# Designing a nanobody against 6-phosphogluconolactonase

The target is 6-phosphogluconolactonase from Microbacteriaceae, possibly one domain of it: MHFWFGDERWLPQGDPERNDTTVRAALLDHIELPAENVHAMGASDAGLSLDEAVAAYTAELAAHANGETGLPRFDITFLGVGPDGHVASLFPDSEGIRTMDAAVIPVRNSPKPPAERISLTLPVLNSSLRIWMVLAGPDKAFALGLALAGADRTEVPVAGIKGRKRTVFFIDREAAADVPENLRLSSY

The starting binder is a 121-residue nanobody (VHH): EVQLVESGGGLVQPGGSLRLSCAASGRTDGIVLMGWFRQAPGKGRELVASIFASSGKKYYPDSVEGRFTISRDNAKRMVYLQMNSLRAEDTAVYYCAAILDNSLGIQFIYWGQGTQVTVSS

Co-folded model of the target and the binder:
């Protein structure tokens, strides 16, 4: 089993705001997974620039490509959704959400701190067979409602998420508050 | 927009050495990373060496550390892979790759056509 990150904050290794710090503490430290099968995105103190770290992750994806796509086979992708509808570090009206021809991008003007991040792009996320999105709390309700009503992906990035076989929303009652019953849950 | 041509592959006995060359032509001013990958029959593609254009930092996986060395000659637009102490498991097609930034900051990966390395007695 190989574990990949969808995005990462450009911060020093071990920083509590890095996704790899949180995911290791919550999951990876509790399972038997070879260290070489955990594909973390670079840290800001590893001696590479942001652009070099993006290139390194692009090369790592290519080294695990499963054929002619230039990408690994992603069996399942887990995504959180921000109150603005962002996924990974692909924010509303950003160059990132519009990027369809690269696998990995630097993000330099994130509206949430920290300003600098590394993100997979929408085509890479959507190359996953299954995408499981987890939405909790009432601050997600508006963005989810707009996405399910067909909002444009550049304005509500979660609206652009579609797994190759299935897309599932795991929502609590508060996150569902603004979603009409007839628009709840879709799968592919 | 960039073309990569590998050379230097061939047949070698275990313990021997080979030097692979990669000539880059076309638009090379945006290169962020150059690397060597290999693919054995029925196996996945594996990164075996990389070098970053700006920092000059080199990277090798454990399987080749201490045996393979990547280097660049910017004046000749060449990247080399010196392979020493070759083993049967190093038998593969070796590909040169380059990752380039375009003027919009979007990165693309480009591949050479590959050169065969065979290590057998």
């Amino acid at each position: 089993m190989h574990f990949w990150f969808g995005d990462e904050r450009w911060l020093p290794q071990g920083d509590p705001e890095r996704n790899d710090t949180t995911v290791r503490a919550a999951l990876l430290d509790h399972i038997e997974l070879p260290a070489e099968n955990v594909h973390a995105m670079g840290a800001s103190d590893a001696g590479l620039s942001l652009d070099e770290a993006v290139a390194a992750y692009t090369a790592e994806l290519a080294a695990h490509a499963n054929g002619e796509t230039g990408l690994p086979r992603f069996d399942i992708t887990f995504l959180g959704v921000g109150p603005d509808g962002h996924v990974a570090s692909l924010f509303p009206d950003s160059e990132g959400i519009r990027t369809m021809d690269a696998a990995v991008i630097p993000v330099r003007n994130s509206p949430k701190p920290p300003a600098e991040r590394i993100s997979l792009t929408l085509p890479v996320l959507n190359s996953s067979l299954r995408i499981w999105m987890v939405l909790a709390g009432p601050d997600k309700a508006f963005a989810l409602g707009l996405a399910l009503a067909g909002a444009d992906r550049t304005e509500v990035p979660v609206a652009g998420i579609k797994g190759r076989k299935r897309t599932v929303f795991f929502i609590d009652r508060e996150a569902a508050a603004d979603v009409p019953e007839n628009l709840r849950l879709s799968s592919y | 927009e960039v073309q990569l041509v590998e050379s230097g592959g061939g047949l070698v006995q275990p313990g021997g050495s080979l030097r692979l060359s990669c000539a880059a032509s076309g638009r090379t001013d945006g290169i962020v990373l150059m690397g060597w990958f290999r693919q054995a029959p029925g196996k996945g593609r594996e990164l075996v060496a990389s070098i970053f254009a700006s920092s000059g930092k080199k990277y090798y996986p454990d399987s080749v550390e201490g045996r393979f060395t990547i280097s660049r000659d910017n004046a000749k637009r060449m990247v080399y892979l010196q392979m020493n102490s070759l083993r049967a498991e190093d038998t593969a097609v070796y590909y040169c790759a380059a990752i380039l930034d375009n003027s919009l900051g979007i990165q693309f990966i480009y591949w050479g056509q590959g050169t065969q390395v065979t290590v057998s007695s």

The nanobody sits on a target helix that includes D51 through A63, and on the preceding loop at A46 and L48. The helix begins with two acidic residues, D51 and E52, and continues as a small, largely nonpolar face rich in alanine. All three CDRs touch this site, while framework residues F37 and W111 cover the far end of the helix.

Residues are numbered sequentially along each chain, not by an antibody scheme. Nothing here is measured in a laboratory: all structures and outcomes are computed predictions. Each variant is built on and compared with the current lead, the best design so far, and mutations always refer to the nanobody.

## CDR1 and the CDR3 flank

V32P is predicted to impair binding. In the starting design, this CDR1 valine rests against target E52 and A55, but with proline the complex has no reliable modelled pose. Proline restricts the backbone and lacks an amide hydrogen, so it may distort the loop. The starting design remains the lead.

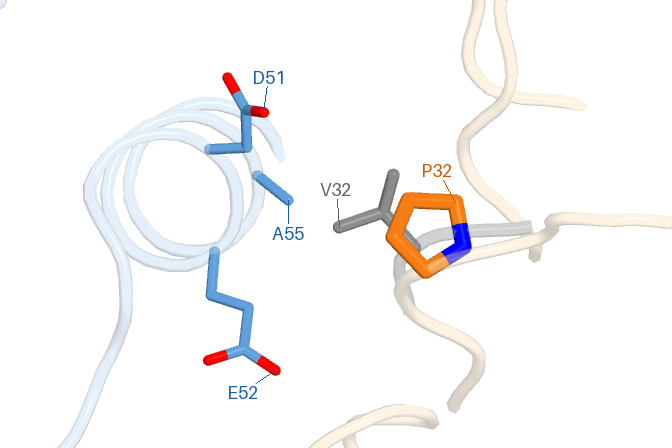
V32P laid onto the earlier pose, with the old side chain in gray, the new one in orange, and target D51, E52 and A55 in blue. Here and below, any dashes link polar atoms that lie close in one sampled model; a bond that most other predictions lack is treated as absent in the text.

The variant L104R+F108K is expected to be a much stronger binder. In CDR3, L104 has no consistent target contact, whereas R104 forms a salt bridge with target E95. F108 lies against target D101, and K108 keeps that contact while adding a salt bridge. Pairing positive side chains with nearby carboxylates plausibly explains the gain, though neither mutation is tested alone. Both are carried forward in the new lead.

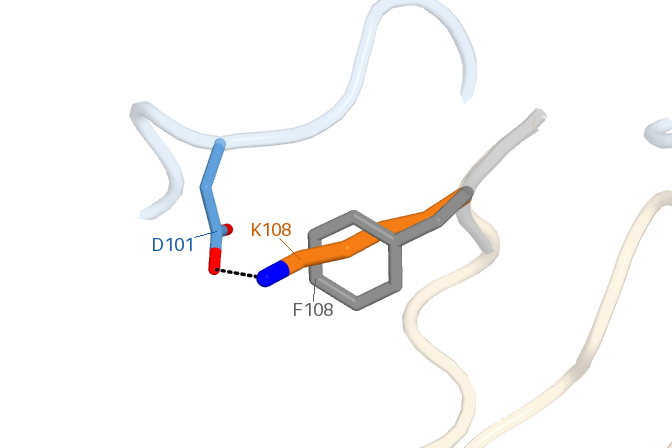
F108K beside target D101.

## The helix face and its edges

S55K+Q107M is predicted to impair binding severely. In the lead, CDR2 residue S55 hydrogen-bonds to target E52 through both backbone and side chain. CDR3 residue Q107 bonds to the backbone of target D51 and A55 and lies against V54 and A55. The variant cannot be placed with confidence. Lysine may be too long for the serine's close fit, and methionine lacks glutamine's amide, so either could be responsible. The lead stands.

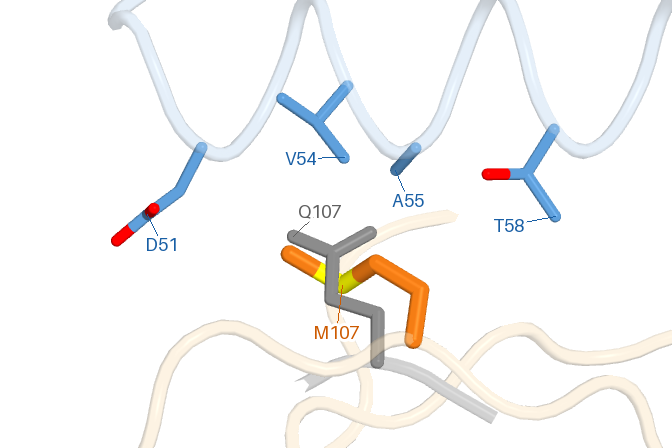
Q107M with target D51, V54, A55 and T58.

With I99A+D101E, the nanobody is expected to be a far weaker binder. CDR3 residue I99 covers target A55, T58 and A59, a patch that alanine would probably leave partly bare. The nanobody's D101 sits near the like charge of target D51, and glutamate keeps that negative charge. No dependable pose emerges to check either idea, and both mutations are dropped.

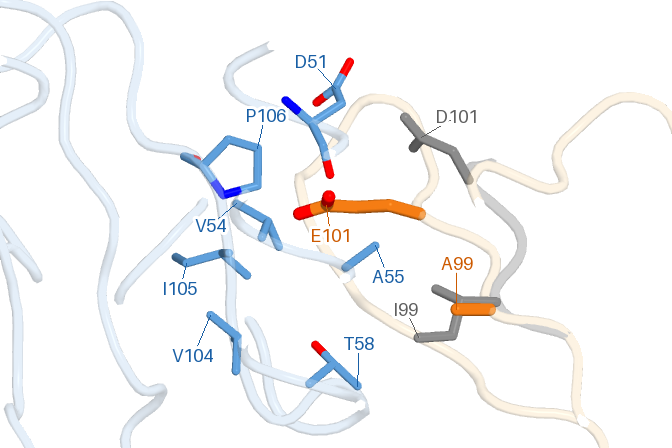
I99A+D101E laid onto the earlier pose, near target residues including D51, V54, A55 and T58.

K57R+D101G is also predicted to impair binding greatly. K57, in CDR2, hydrogen-bonds to the backbone of target A46 and leans on L48. Arginine preserves the charge but has a broader tip. Glycine removes the negative charge near target D51, yet may loosen CDR3. With the pose uncertain, the cause stays unresolved, and the lead is unchanged.

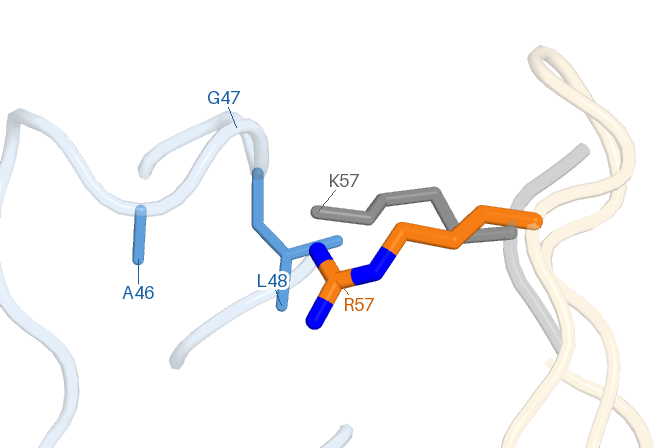
K57R laid onto the earlier pose beside target A46, G47 and L48.

Q107L alone gives what is expected to be a much weaker binder, with no trustworthy pose. Leucine could still offer a nonpolar surface to target V54 and A55, but its side chain cannot hydrogen-bond to the helix backbone. Together with the earlier methionine variant, this suggests that the polar amide matters. Q107 stays.

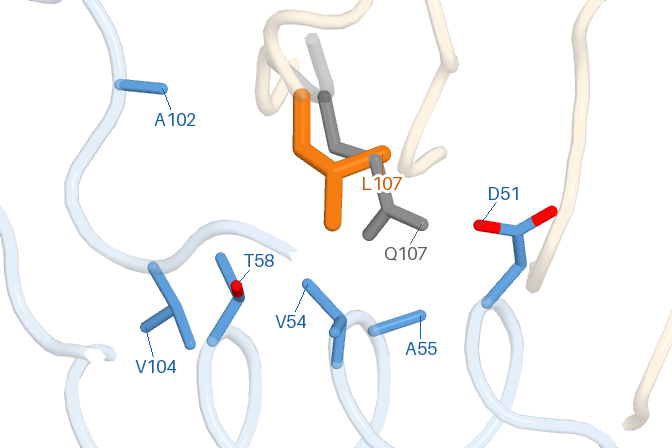
Q107L laid onto the earlier pose, near target residues including D51, V54, A55 and T58.

F52L+R104L is predicted to impair binding sharply. The ring of CDR2 residue F52 lies across target L48, E52 and A56, where leucine offers less surface. Returning position 104 to leucine also removes the charge that pairs with target E95. The variant has no settled pose, and the loss cannot be divided between the two mutations. Neither is kept.

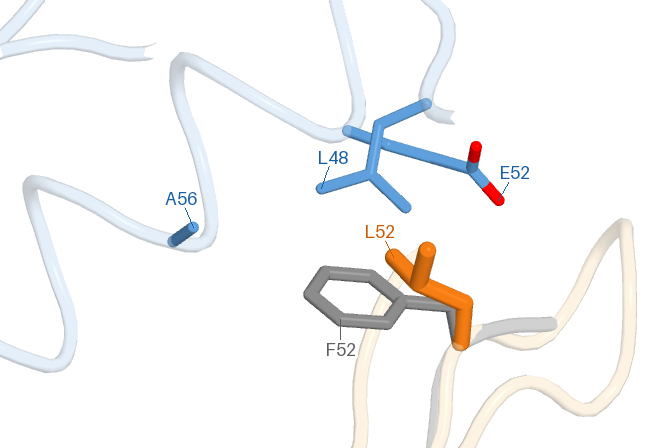
F52L laid onto the earlier pose against target L48, E52 and A56.

The variant S54G+I99F is expected to be a far weaker binder and likewise lacks a reliable pose. The lead's S54, in CDR2, bonds to target E52 through its backbone, which glycine could make too flexible. Phenylalanine may crowd the space that I99 fills over target A55, T58 and A59. Both explanations remain tentative, and the lead holds.

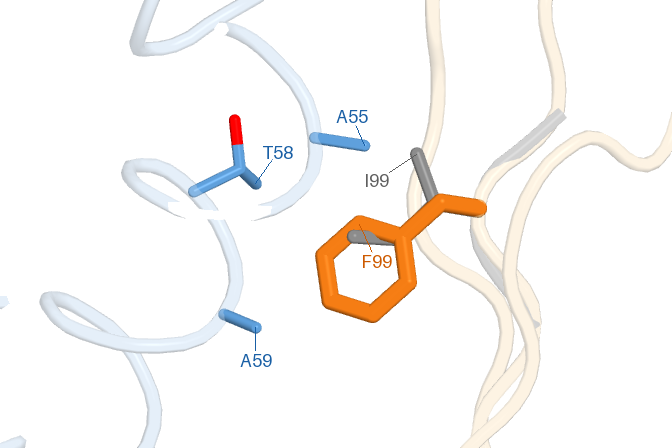
I99F laid onto the earlier pose over target A55, T58 and A59.

For S55F+R104K, the prediction is heavily impaired binding, with the placement again uncertain. Phenylalanine removes the hydroxyl that bonds to target E52 and puts a bulky ring beside that acid. Lysine keeps the charge at 104 but may not reach target E95 as arginine does. The pair is discarded without showing whether lysine alone is tolerated.

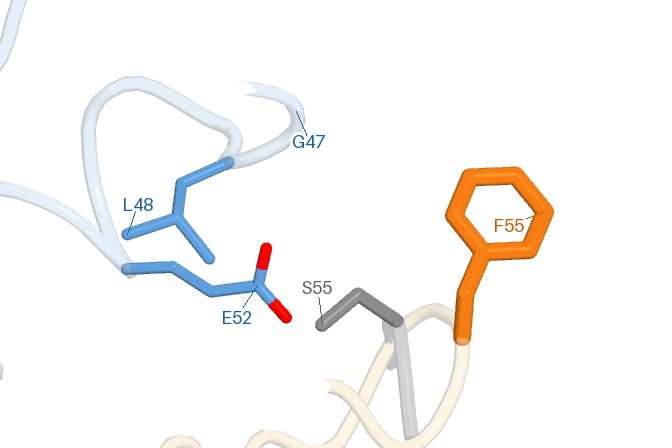
S55F beside target G47, L48 and E52.

## CDR2 and the start of the helix

F52Y is predicted to improve binding. Tyrosine retains the ring's contacts with target L48, E52 and A56, and the nanobody's K57 gains a contact with target G47. No hydrogen bond appears for the added hydroxyl, so the contacts explain little of the gain, although CDR2 may settle more snugly against the loop. This variant becomes the current lead.

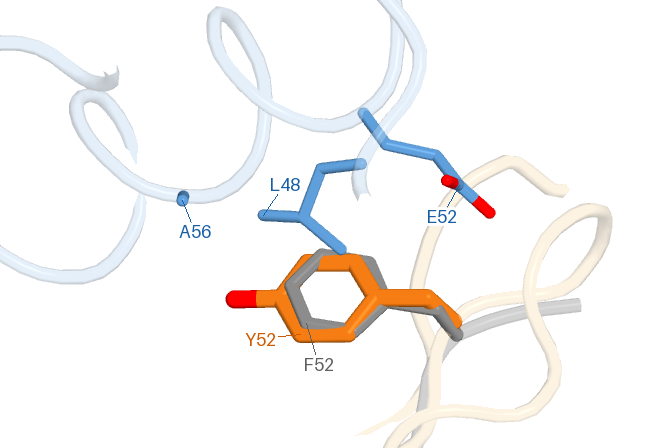
F52Y against target L48, E52 and A56.

Y52D+G105K is expected to be a much weaker binder. Aspartate removes the aromatic ring and would bring a negative charge close to target E52. In CDR3, G105 only grazes target P106, and lysine adds bulk where there was no side chain. Either change could account for the lack of a confident pose, and the lead keeps Y52 and G105.

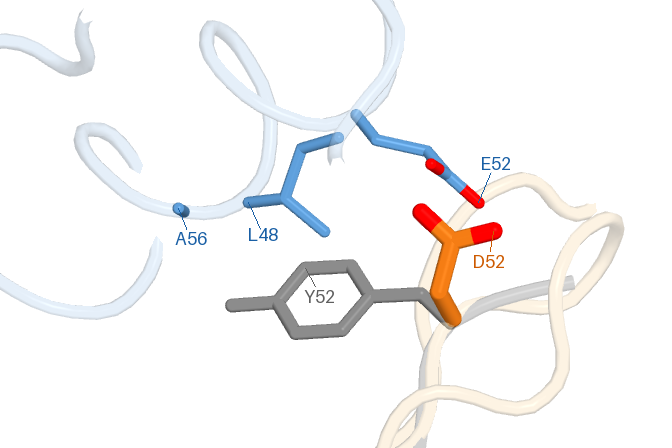
Y52D laid onto the earlier pose beside target L48, E52 and A56.

S54H+S55H is predicted to impair binding substantially. H55 still touches and hydrogen-bonds to target E52, but H54 barely reaches it, and both backbone bonds disappear. The nanobody's Y52 also loses target A56, while K57 loses G47 and L48. The larger rings seem to lift CDR2 away from the site, so the serines remain.

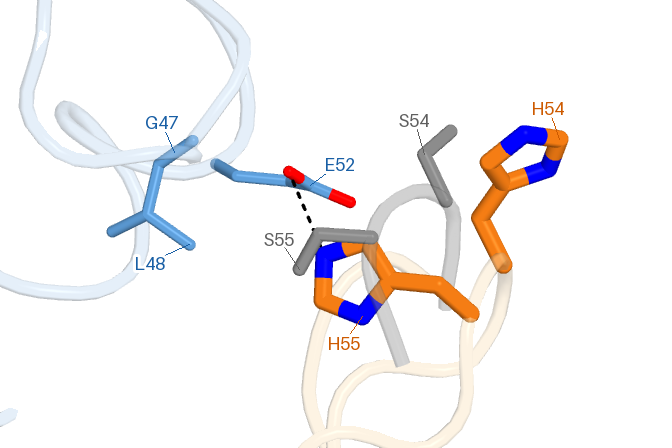
S54H+S55H near target G47, L48 and E52.

## The loops around the helix's acidic end

M34L+D101R is expected to be a stronger binder. Neither methionine nor leucine at CDR1 position 34 makes a lasting target contact. At nanobody position 101, arginine replaces a like-charge approach to target D51 with a salt bridge. That reversal is the likelier source of the gain, though an indirect effect of L34 cannot be excluded. Both mutations join the lead.

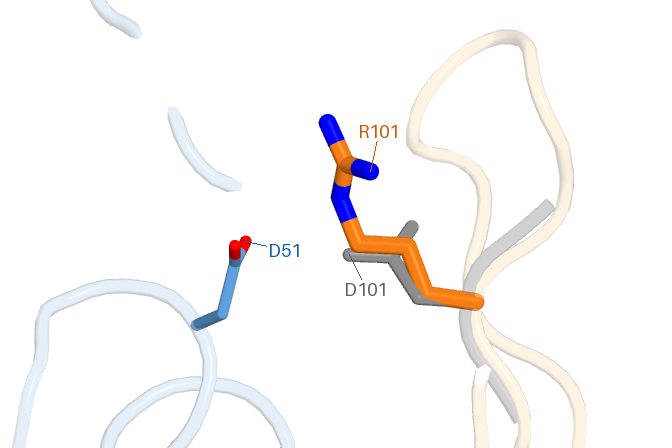
D101R beside target D51.

G105F is predicted to impair binding markedly. G105 has no steady target contact in the current lead, yet with phenylalanine the whole pose shifts, and the new ring just brushes target R173. As the G105K combination also suggests, CDR3 may need glycine's small size or backbone freedom here. The glycine is retained.

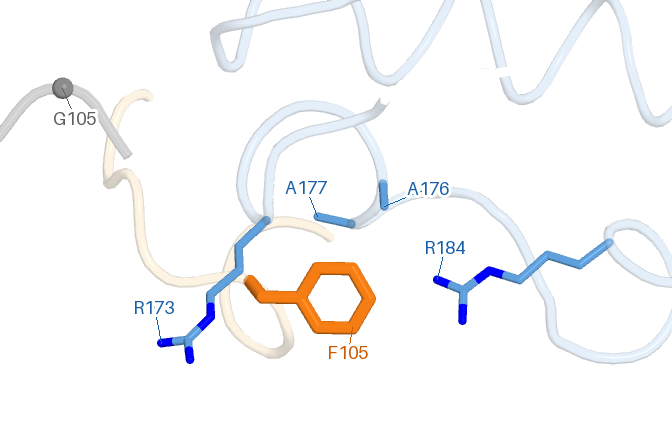
G105F near target R173, A176, A177 and R184, with the old binder laid onto the new pose.

S54T leaves predicted binding essentially unchanged. Threonine preserves the backbone hydrogen bond to target E52. Elsewhere, the nanobody's V32 gains a contact with target D51 and I99 loses one with A59. The extra methyl group appears to be tolerated without benefit, so the lead keeps S54.

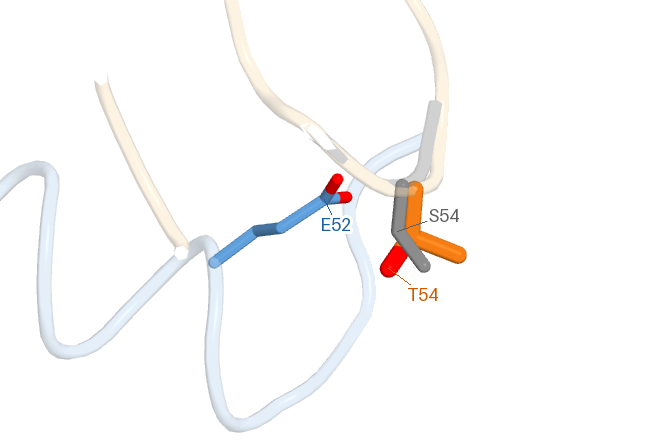
S54T beside target E52.

## What the target wants

The best design carries M34L+F52Y+D101R+L104R+F108K. It has a confidently modelled interface and is expected to be a much stronger binder than the starting nanobody.

Its sequence is: EVQLVESGGGLVQPGGSLRLSCAASGRTDGIVLLGWFRQAPGKGRELVASIYASSGKKYYPDSVEGRFTISRDNAKRMVYLQMNSLRAEDTAVYYCAAILRNSRGIQKIYWGQGTQVTVSS

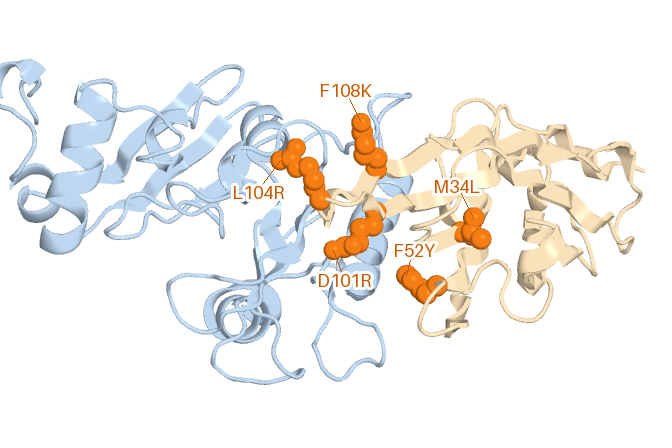
The final complex, with the target in pale blue, the nanobody in pale orange, and side chains that differ from the start as orange spheres.

The predictions favor a nonpolar center bordered by positive charges. Nanobody V32, L33, I99, F37 and W111 cover the helix, chiefly at target A55, T58, A59, A62 and A63. Around them, R101 pairs with target D51 and R104 with target E95. K108 rests against target D101, although that salt bridge is not seen in the final model.

Near the start of the helix, the predictions favor an aromatic ring at nanobody position 52, with tyrosine ahead of phenylalanine. They also favor small residues whose backbones can bond to target E52: serine or threonine at 54 and serine at 55. K57 lies along the target's loop, and Q107 supplies an amide that bonds to the helix backbone.

The clearest substitutions to avoid, each tested alone, are proline at 32, phenylalanine at 105 and leucine at 107. Paired mutations give less certain warnings against bulky residues at 54 and 55, resizing I99, losing the ring at 52, and placing negative charges beside the target's acids.